Designing a nanobody against SdhE

The target is the FAD assembly factor SdhE: MSDEMTLEERKVIYRARRGLKEIDVYFDPYVKNYYLKADPAEKALFAELVEQEDPDLLDWFMEVSEPPRTELREFIYKLKQYVHG

The starting binder is a nanobody (VHH): DVQLVESGGGLVQAGGSLRLSCAASGFTSGSVLMYWGRQAPGKGREWVSDIFLSTGSTYYASSVKGRFTISRDNAKNTLYLQMNNLKPEDTALYYCVKFTLLGLGDFDRVWGQGTQVTVSS

Co-folded model of the target and the binder:
């Protein structure tokens, strides 16, 4: 019971699967290893991120443009660090 | 048993150019991404450039955009980084990485040993 996902967490995980490799490279490892262990504030940041359109996500992850808030930019950097090191 | 071996590093004066190579052996299908990273002495690792293998799309960190070019020779299974207009702050150990998505959130990373680039002013 304590390790069961909530409905909201299941929806976020489902939306995180984009089918675009440029985004999935960052989302898939995070969902596998970190999302369910994150505190509520971090989970809320990821939930906000998965609601964005693929072109915006790609631009942000690839440093073509910046996201609208510092917290989101720092979180994207964290996701990139899980992949790039 | 995938192995990555970098070469082409060395000492160069500011404004100069170097071309790094990363030879891959034991290539596996399903690789998504290859990239160059670097690590300056006493600093954390810094992402430099990506190439996504299926599309050929390339991306660059803001600090190197316009100066560095990533490319790949598929026939030779070799990744390149052309570095132009080098600056002292580019001094670092440069390494290549092969990133493979295995499905269901699983992934594999293979790291090269790195090649040293030193830019004198």
């Amino acid at each position: 019971m304590s390790d069961e996902m909530t409905l909201e967490e299941r929806k976020v995980i489902y939306r995180a699967r984009r089918g675009l490799k440029e985004i999935d490279v960052y989302f898939d490892p995070y969902v596998k290893n970190y999302y369910l262990k994150a505190d509520p504030a971090e989970k809320a940041l990821f939930a906000e991120l998965v609601e964005q359109e693929d072109p915006d996500l790609l631009d942000w992850f690839m440093e073509v443009s910046e996201p609208p808030r510092t917290e989101l930019r720092e979180f994207i950097y964290k996701l990139k660090q899980y992949v790039h090191g | 048993d995938v192995q990555l071996v970098e070469s082409g590093g060395g000492l160069v004066q500011a404004g100069g150019s170097l071309r790094l190579s990363c030879a891959a052996s034991g290539f596996t299908s399903g690789s998504v991404l290859m990239y160059w990273g670097r690590q300056a002495p006493g600093k954390g690792r810094e992402w430099v450039s990506d190439i996504f293998l299926s599309t050929g799309s390339t991306y660059y960190a803001s600090s190197v955009k316009g100066r560095f070019t990533i490319s790949r020779d598929n026939a030779k299974n070799t990744l390149y980084l052309q570095m132009n207009n080098l600056k002292p702050e580019d001094t670092a150990l440069y390494y290549c990485v092969k990133f493979t998505l295995l499905g269901l959130g699983d992934f594999d990373r293979v790291w090269g040993q790195g090649t040293q680039v030193t830019v004198s002013s």

All structures and outcomes here are computed predictions, not assay results. Numbering runs sequentially along each chain, not by an antibody scheme.

At the start, the binder's CDR2 lies against target E22, V25, Y26 and M62, and CDR1 meets target K21, V25, V83 and H84. CDR3 covers target D24, V25, P29, K32, Y82 and V83, while the framework reaches target E63 and H84. Each step mutates the parent, the best design so far. Residues belong to the binder unless marked as the target's.

Step 1. Problem: L33 in CDR1 grazes target V25, V83 and H84, Y59 in CDR2 rests on target M62, and D106 in CDR3 forms a salt bridge with target K32. Does the L33F, Y59F, D106I variant gain or lose predicted affinity? Solution: It loses a great deal, and no reliable pose emerges. Crowding at 33 or removal of the salt bridge could be responsible, but the mutations cannot be separated.

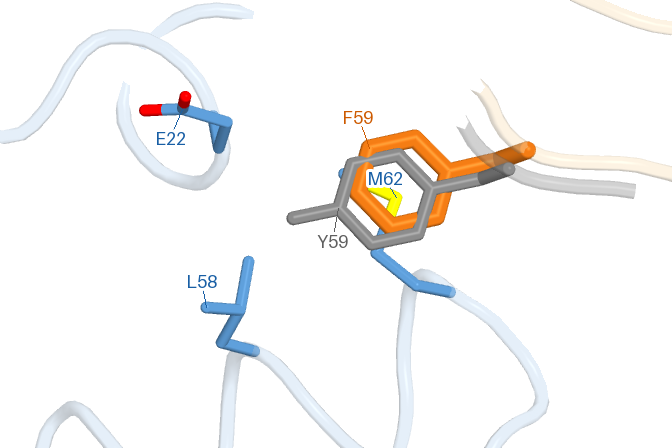
Y59F near target E22, L58 and M62, with the old side chain gray, the new one orange and target residues blue. In every panel, a dashed line is a polar contact in that particular model; some don't hold up in repeat predictions, and the text doesn't count them.

Step 2. Problem: Y35 in CDR1 touches target H84 and hydrogen-bonds to the backbone of target V83 and H84. Y59 meets target M62, and F107 in CDR3 meets target P29. Rate Y35F, Y59F and F107N together: helps, hurts, or neutral? Solution: About neutral, by prediction, so the parent stays. Both new phenylalanines keep their packing, but F35 lacks the hydrogen bonds and N107 only skims target P29. A new hydrogen bond from D50 to target H84 may compensate.

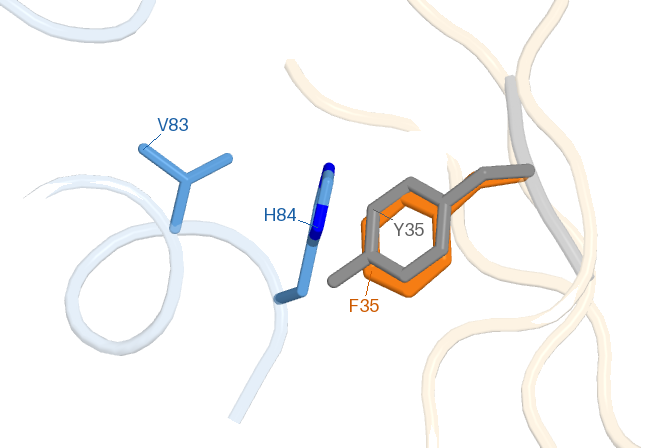
Y35F beside target V83 and H84.

Step 3. Problem: S29 in CDR1 has no lasting target contact. In CDR2, F52 lies against target E22, V25 and M62, and S54 brushes target K21. Say we introduce S29F, F52Y and S54D: gain, loss, or no real change in predicted binding? Solution: A large gain, and this becomes the parent. F29 remains unengaged, Y52 settles against target K21 and E22, and D54 forms a salt bridge with that lysine. Y59 adds a hydrogen bond to target E22, while V32 loses its contacts. The charge pair and rearranged CDR2 contacts plausibly help, though this step isolates neither.

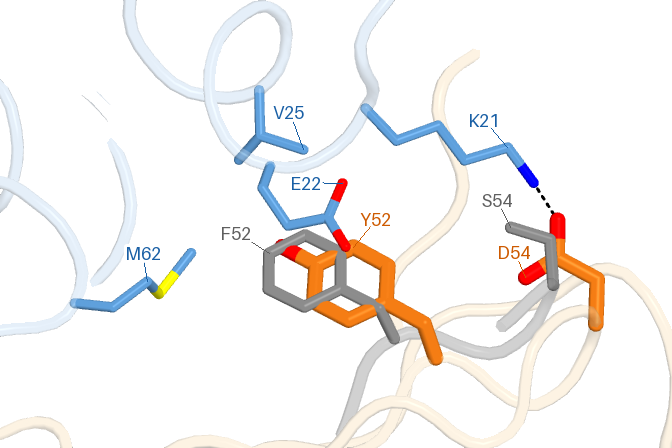
F52Y and S54D with target K21, E22, V25 and M62.

Step 4. Problem: L33 now sits against target V25, and D50 in CDR2 grazes target Y26. Y59 hydrogen-bonds to target E22 and touches target L58 and M62. Do L33T, D50N and Y59F raise or lower predicted affinity? Solution: They lower it sharply, leaving no dependable pose. Phenylalanine cannot make the tyrosine's hydrogen bond, but either other mutation may also matter.

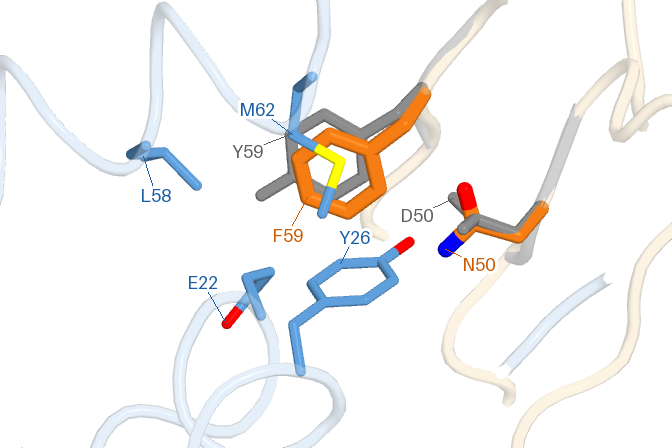
Y59F and D50N, laid onto the parent's pose, with target E22, Y26, L58 and M62.

Step 5. Problem: F107 rests on target P29. Does F107H help, hurt, or do neither? Solution: It hurts predicted binding. Histidine still meets the proline, and L101 gains contact with target D24, so the contacts do not explain the loss.

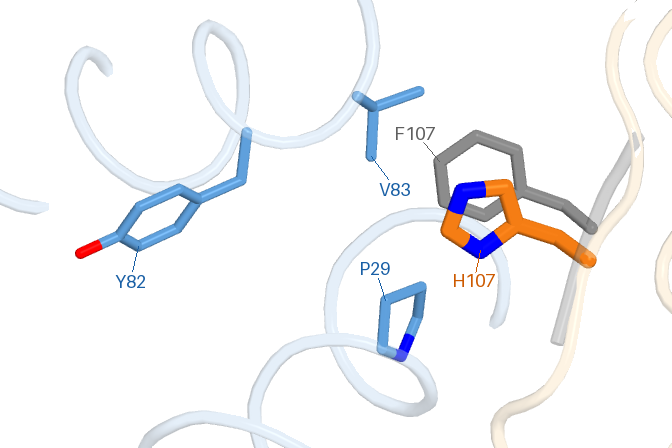
F107H with target P29, Y82 and V83.

Step 6. Problem: Y52 lies against target K21 and E22. Say we remove its hydroxyl with Y52F: gain, loss, or no real change? Solution: A predicted loss. F52 keeps both contacts and adds target V25 and M62. The hydroxyl may suit these charged surroundings, although no hydrogen bond from it to the target is seen.

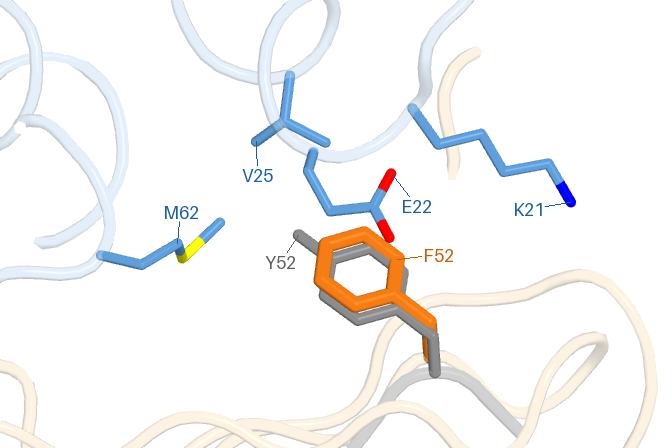
Y52F with target K21, E22, V25 and M62.

Step 7. Problem: V32 in CDR1 has no persistent contact, Y52 meets target K21 and E22, and S57 in CDR2 brushes target E22. Does the V32A, Y52F, S57R variant gain or lose affinity? Solution: It loses predicted affinity. A32 stays unengaged, F52 adds target M62, and R57 forms a salt bridge with target E22. Any benefit from that bridge is apparently outweighed, perhaps by Y52F.

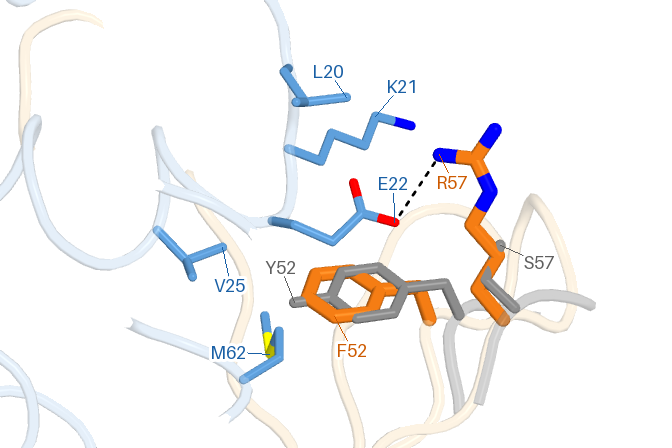
Y52F and S57R with target K21, E22, V25 and M62.

Step 8. Problem: Y52 touches target K21 and E22, D54 pairs with that lysine, and neighboring T55 has no stable contact. How do Y52F, D54S and T55S rate together? Solution: They hurt predicted binding badly. The salt bridge disappears, as does the hydrogen bond from Y59 to target E22. New hydrogen bonds, including S55 to target E22 and D50 to target Y26, seem poor substitutes.

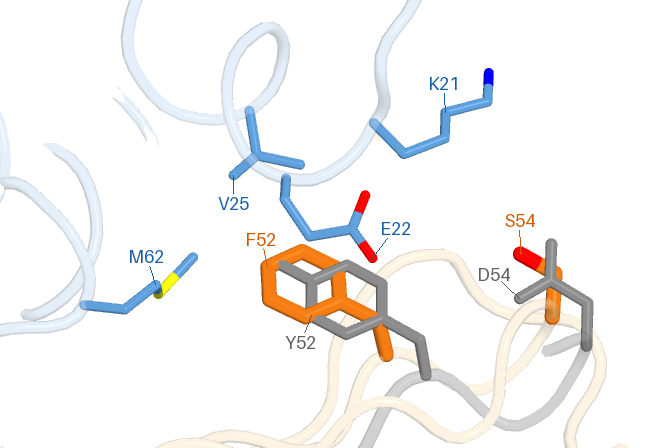
Y52F and D54S with target K21, E22, V25 and M62.

Step 9. Problem: F99 in CDR3 contacts target V25 and V83. Say we engineer in F99L: gain, loss, or no real change? Solution: A predicted gain, and L99 is carried forward in the new parent. Leucine keeps target V25, while F107 takes up target V83 and L101 reaches target K21. A smaller hydrophobic side chain may let the loop settle more snugly.

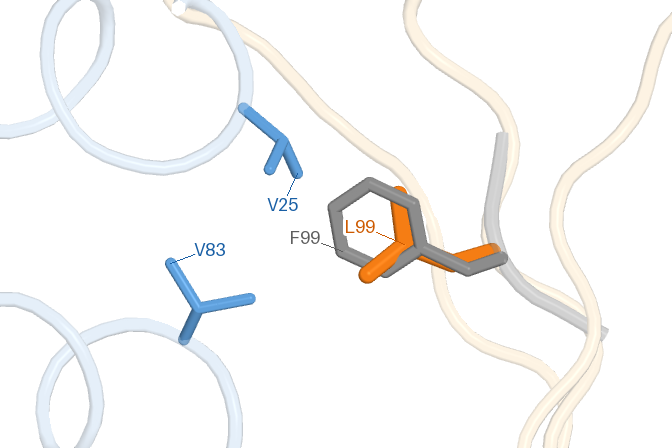
F99L with target V25 and V83.

Step 10. Problem: S31 in CDR1 just reaches target K21. Does S31W gain or lose affinity? Solution: It loses predicted affinity. Tryptophan finds no lasting partner, L99 leaves target V25, L101 leaves target K21, and framework R45 stops packing against target G85. The bulk may disturb how the binder sits.

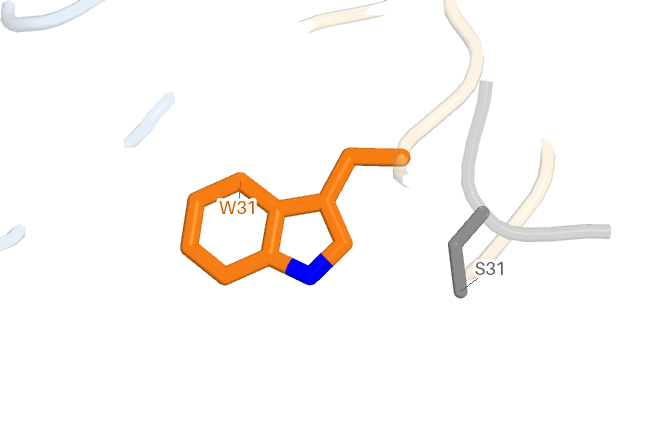
S31W, with the parent laid onto the variant's pose and no target residue near enough to draw.

Step 11. Problem: L33 only grazes target V25 in this parent. Rate L33G: helps, hurts, or neutral? Solution: It hurts greatly in the prediction. G33 makes no lasting contact, and L99 loses target V25. Leucine probably supports the surrounding loops in a way that flexible glycine cannot.

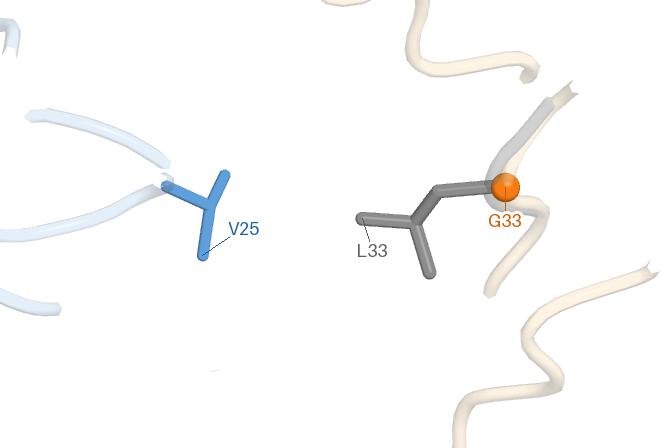
L33G near target V25.

Step 12. Problem: In CDR3, L101 meets target K21 and V25, F107 covers target P29 and V83, and R109 hydrogen-bonds to the backbone of target V83. Say we make L101N, F107E and R109L: gain, loss, or no real change? Solution: A large predicted loss, with no trustworthy pose. Turning two hydrophobic contacts polar while removing a hydrogen-bond donor likely undoes this patch, though individual shares are unknown.

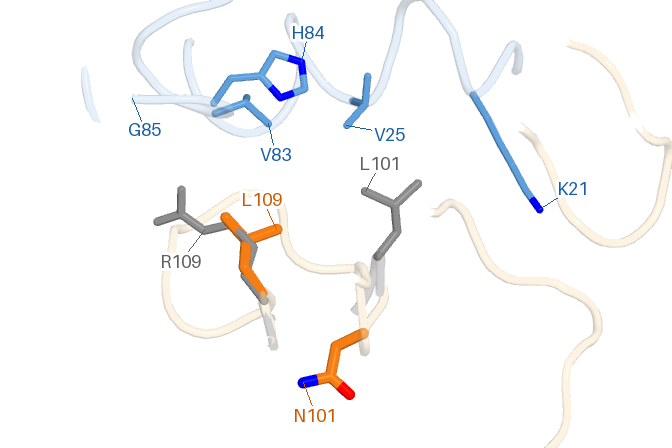
R109L and L101N, laid onto the parent's pose, with target K21, V25, V83, H84 and G85.

Step 13. Problem: Y52 still lies against target K21 and E22. With L99 present, does Y52F gain or lose affinity? Solution: Predicted affinity falls steeply. F52 adds target M62, but Y59 loses its hydrogen bond to target E22, and L99 leaves target V25. The hydroxyl may help set a pose that suits other contacts.

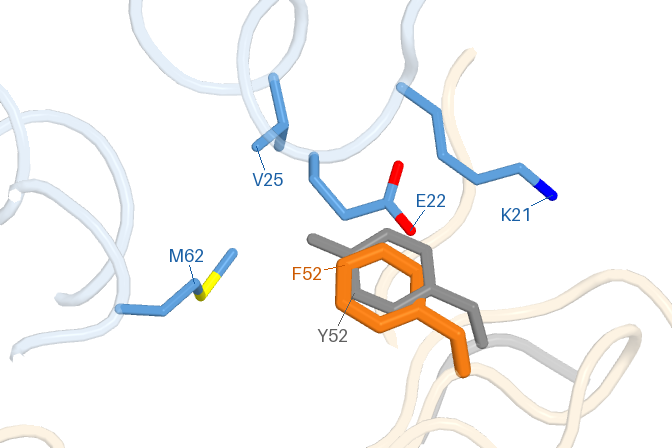
Y52F in the L99 background, with target K21, E22, V25 and M62.

Step 14. Problem: Y52 meets target K21 and E22, S57 skims target E22, and R109 bonds to the backbone of target V83. Rate Y52F, S57G and R109K: helps, hurts, or neutral? Solution: Predicted binding is badly hurt. K109 keeps the backbone bond and F52 adds target M62, but G57 is unengaged. Y59 loses both its bond to target E22 and its packing against target L58. Given step 13, Y52F alone could account for the loss.

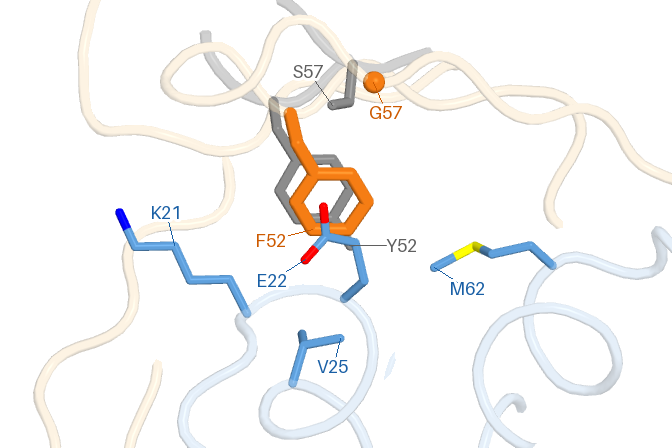
Y52F and S57G with target K21, E22, V25 and M62.

Step 15. Problem: Say Y52R replaces the ring lying against target K21 and E22. Gain, loss, or no real change? Solution: A large predicted loss, and the binder cannot be placed reliably. Arginine could in principle pair with the glutamate, but it gives up the ring and may repel the lysine.

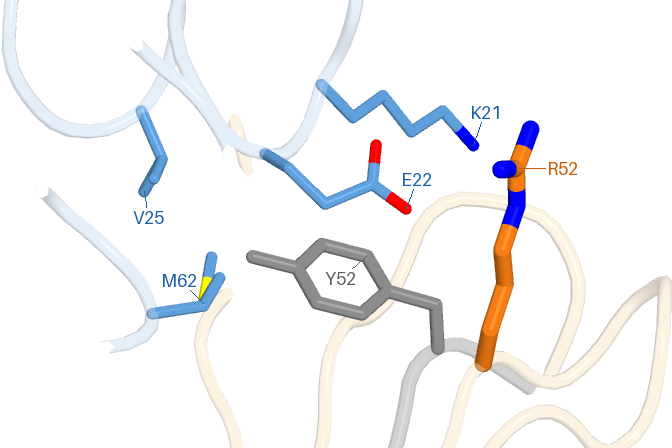
Y52R, laid onto the parent's pose, with target K21, E22, V25 and M62.

Step 16. Problem: D54 forms a salt bridge with target K21. Does D54Y gain or lose affinity? Solution: It loses heavily in the prediction. Y54 holds no steady contact, L99 leaves target V25, and L101 leaves target K21. The charge pair probably anchors more than its own loop.

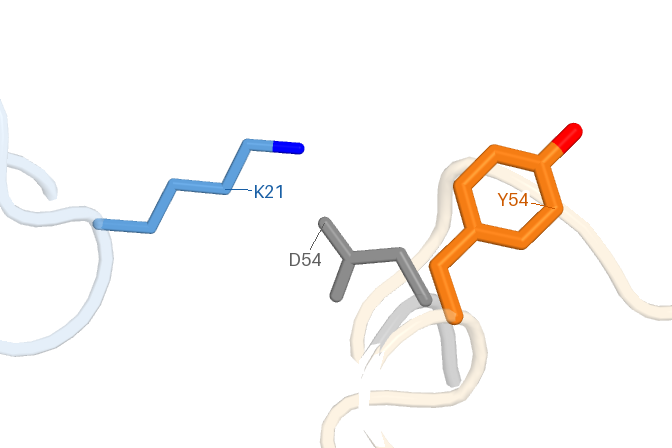
D54Y beside target K21.

The best design comes from step 9. It carries S29F, F52Y, S54D and F99L, and is predicted to bind far better than the start, with a confidently modelled interface: DVQLVESGGGLVQAGGSLRLSCAASGFTFGSVLMYWGRQAPGKGREWVSDIYLDTGSTYYASSVKGRFTISRDNAKNTLYLQMNNLKPEDTALYYCVKLTLLGLGDFDRVWGQGTQVTVSS

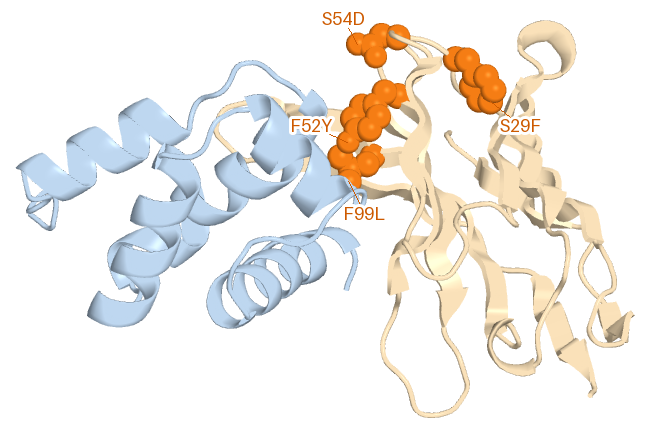
The final complex, with the target pale blue, the binder pale orange and side chains that differ from the start as orange spheres.

Against target K21 and E22, the predictions favor tyrosine at 52 and aspartate at 54, with Y59 supplying a hydrogen bond. Over target V25, P29 and V83, they favor a hydrophobic CDR3, with leucine rather than phenylalanine at 99, alongside L101 and F107. L33 appears worth keeping despite its slight contact.

The favored design also pairs D106 with target K32, sets Y35 against target H84, bonds R109 to the backbone of target V83, and places framework W47, S62 and K65 around target E63. None of these is tested alone.

The predictions disfavor phenylalanine or arginine at 52, losing the acid at 54, tryptophan at 31, glycine at 33 and histidine at 107. They do not reward extra contacts for their own sake: F52 touches more of the target than Y52 and still fares worse.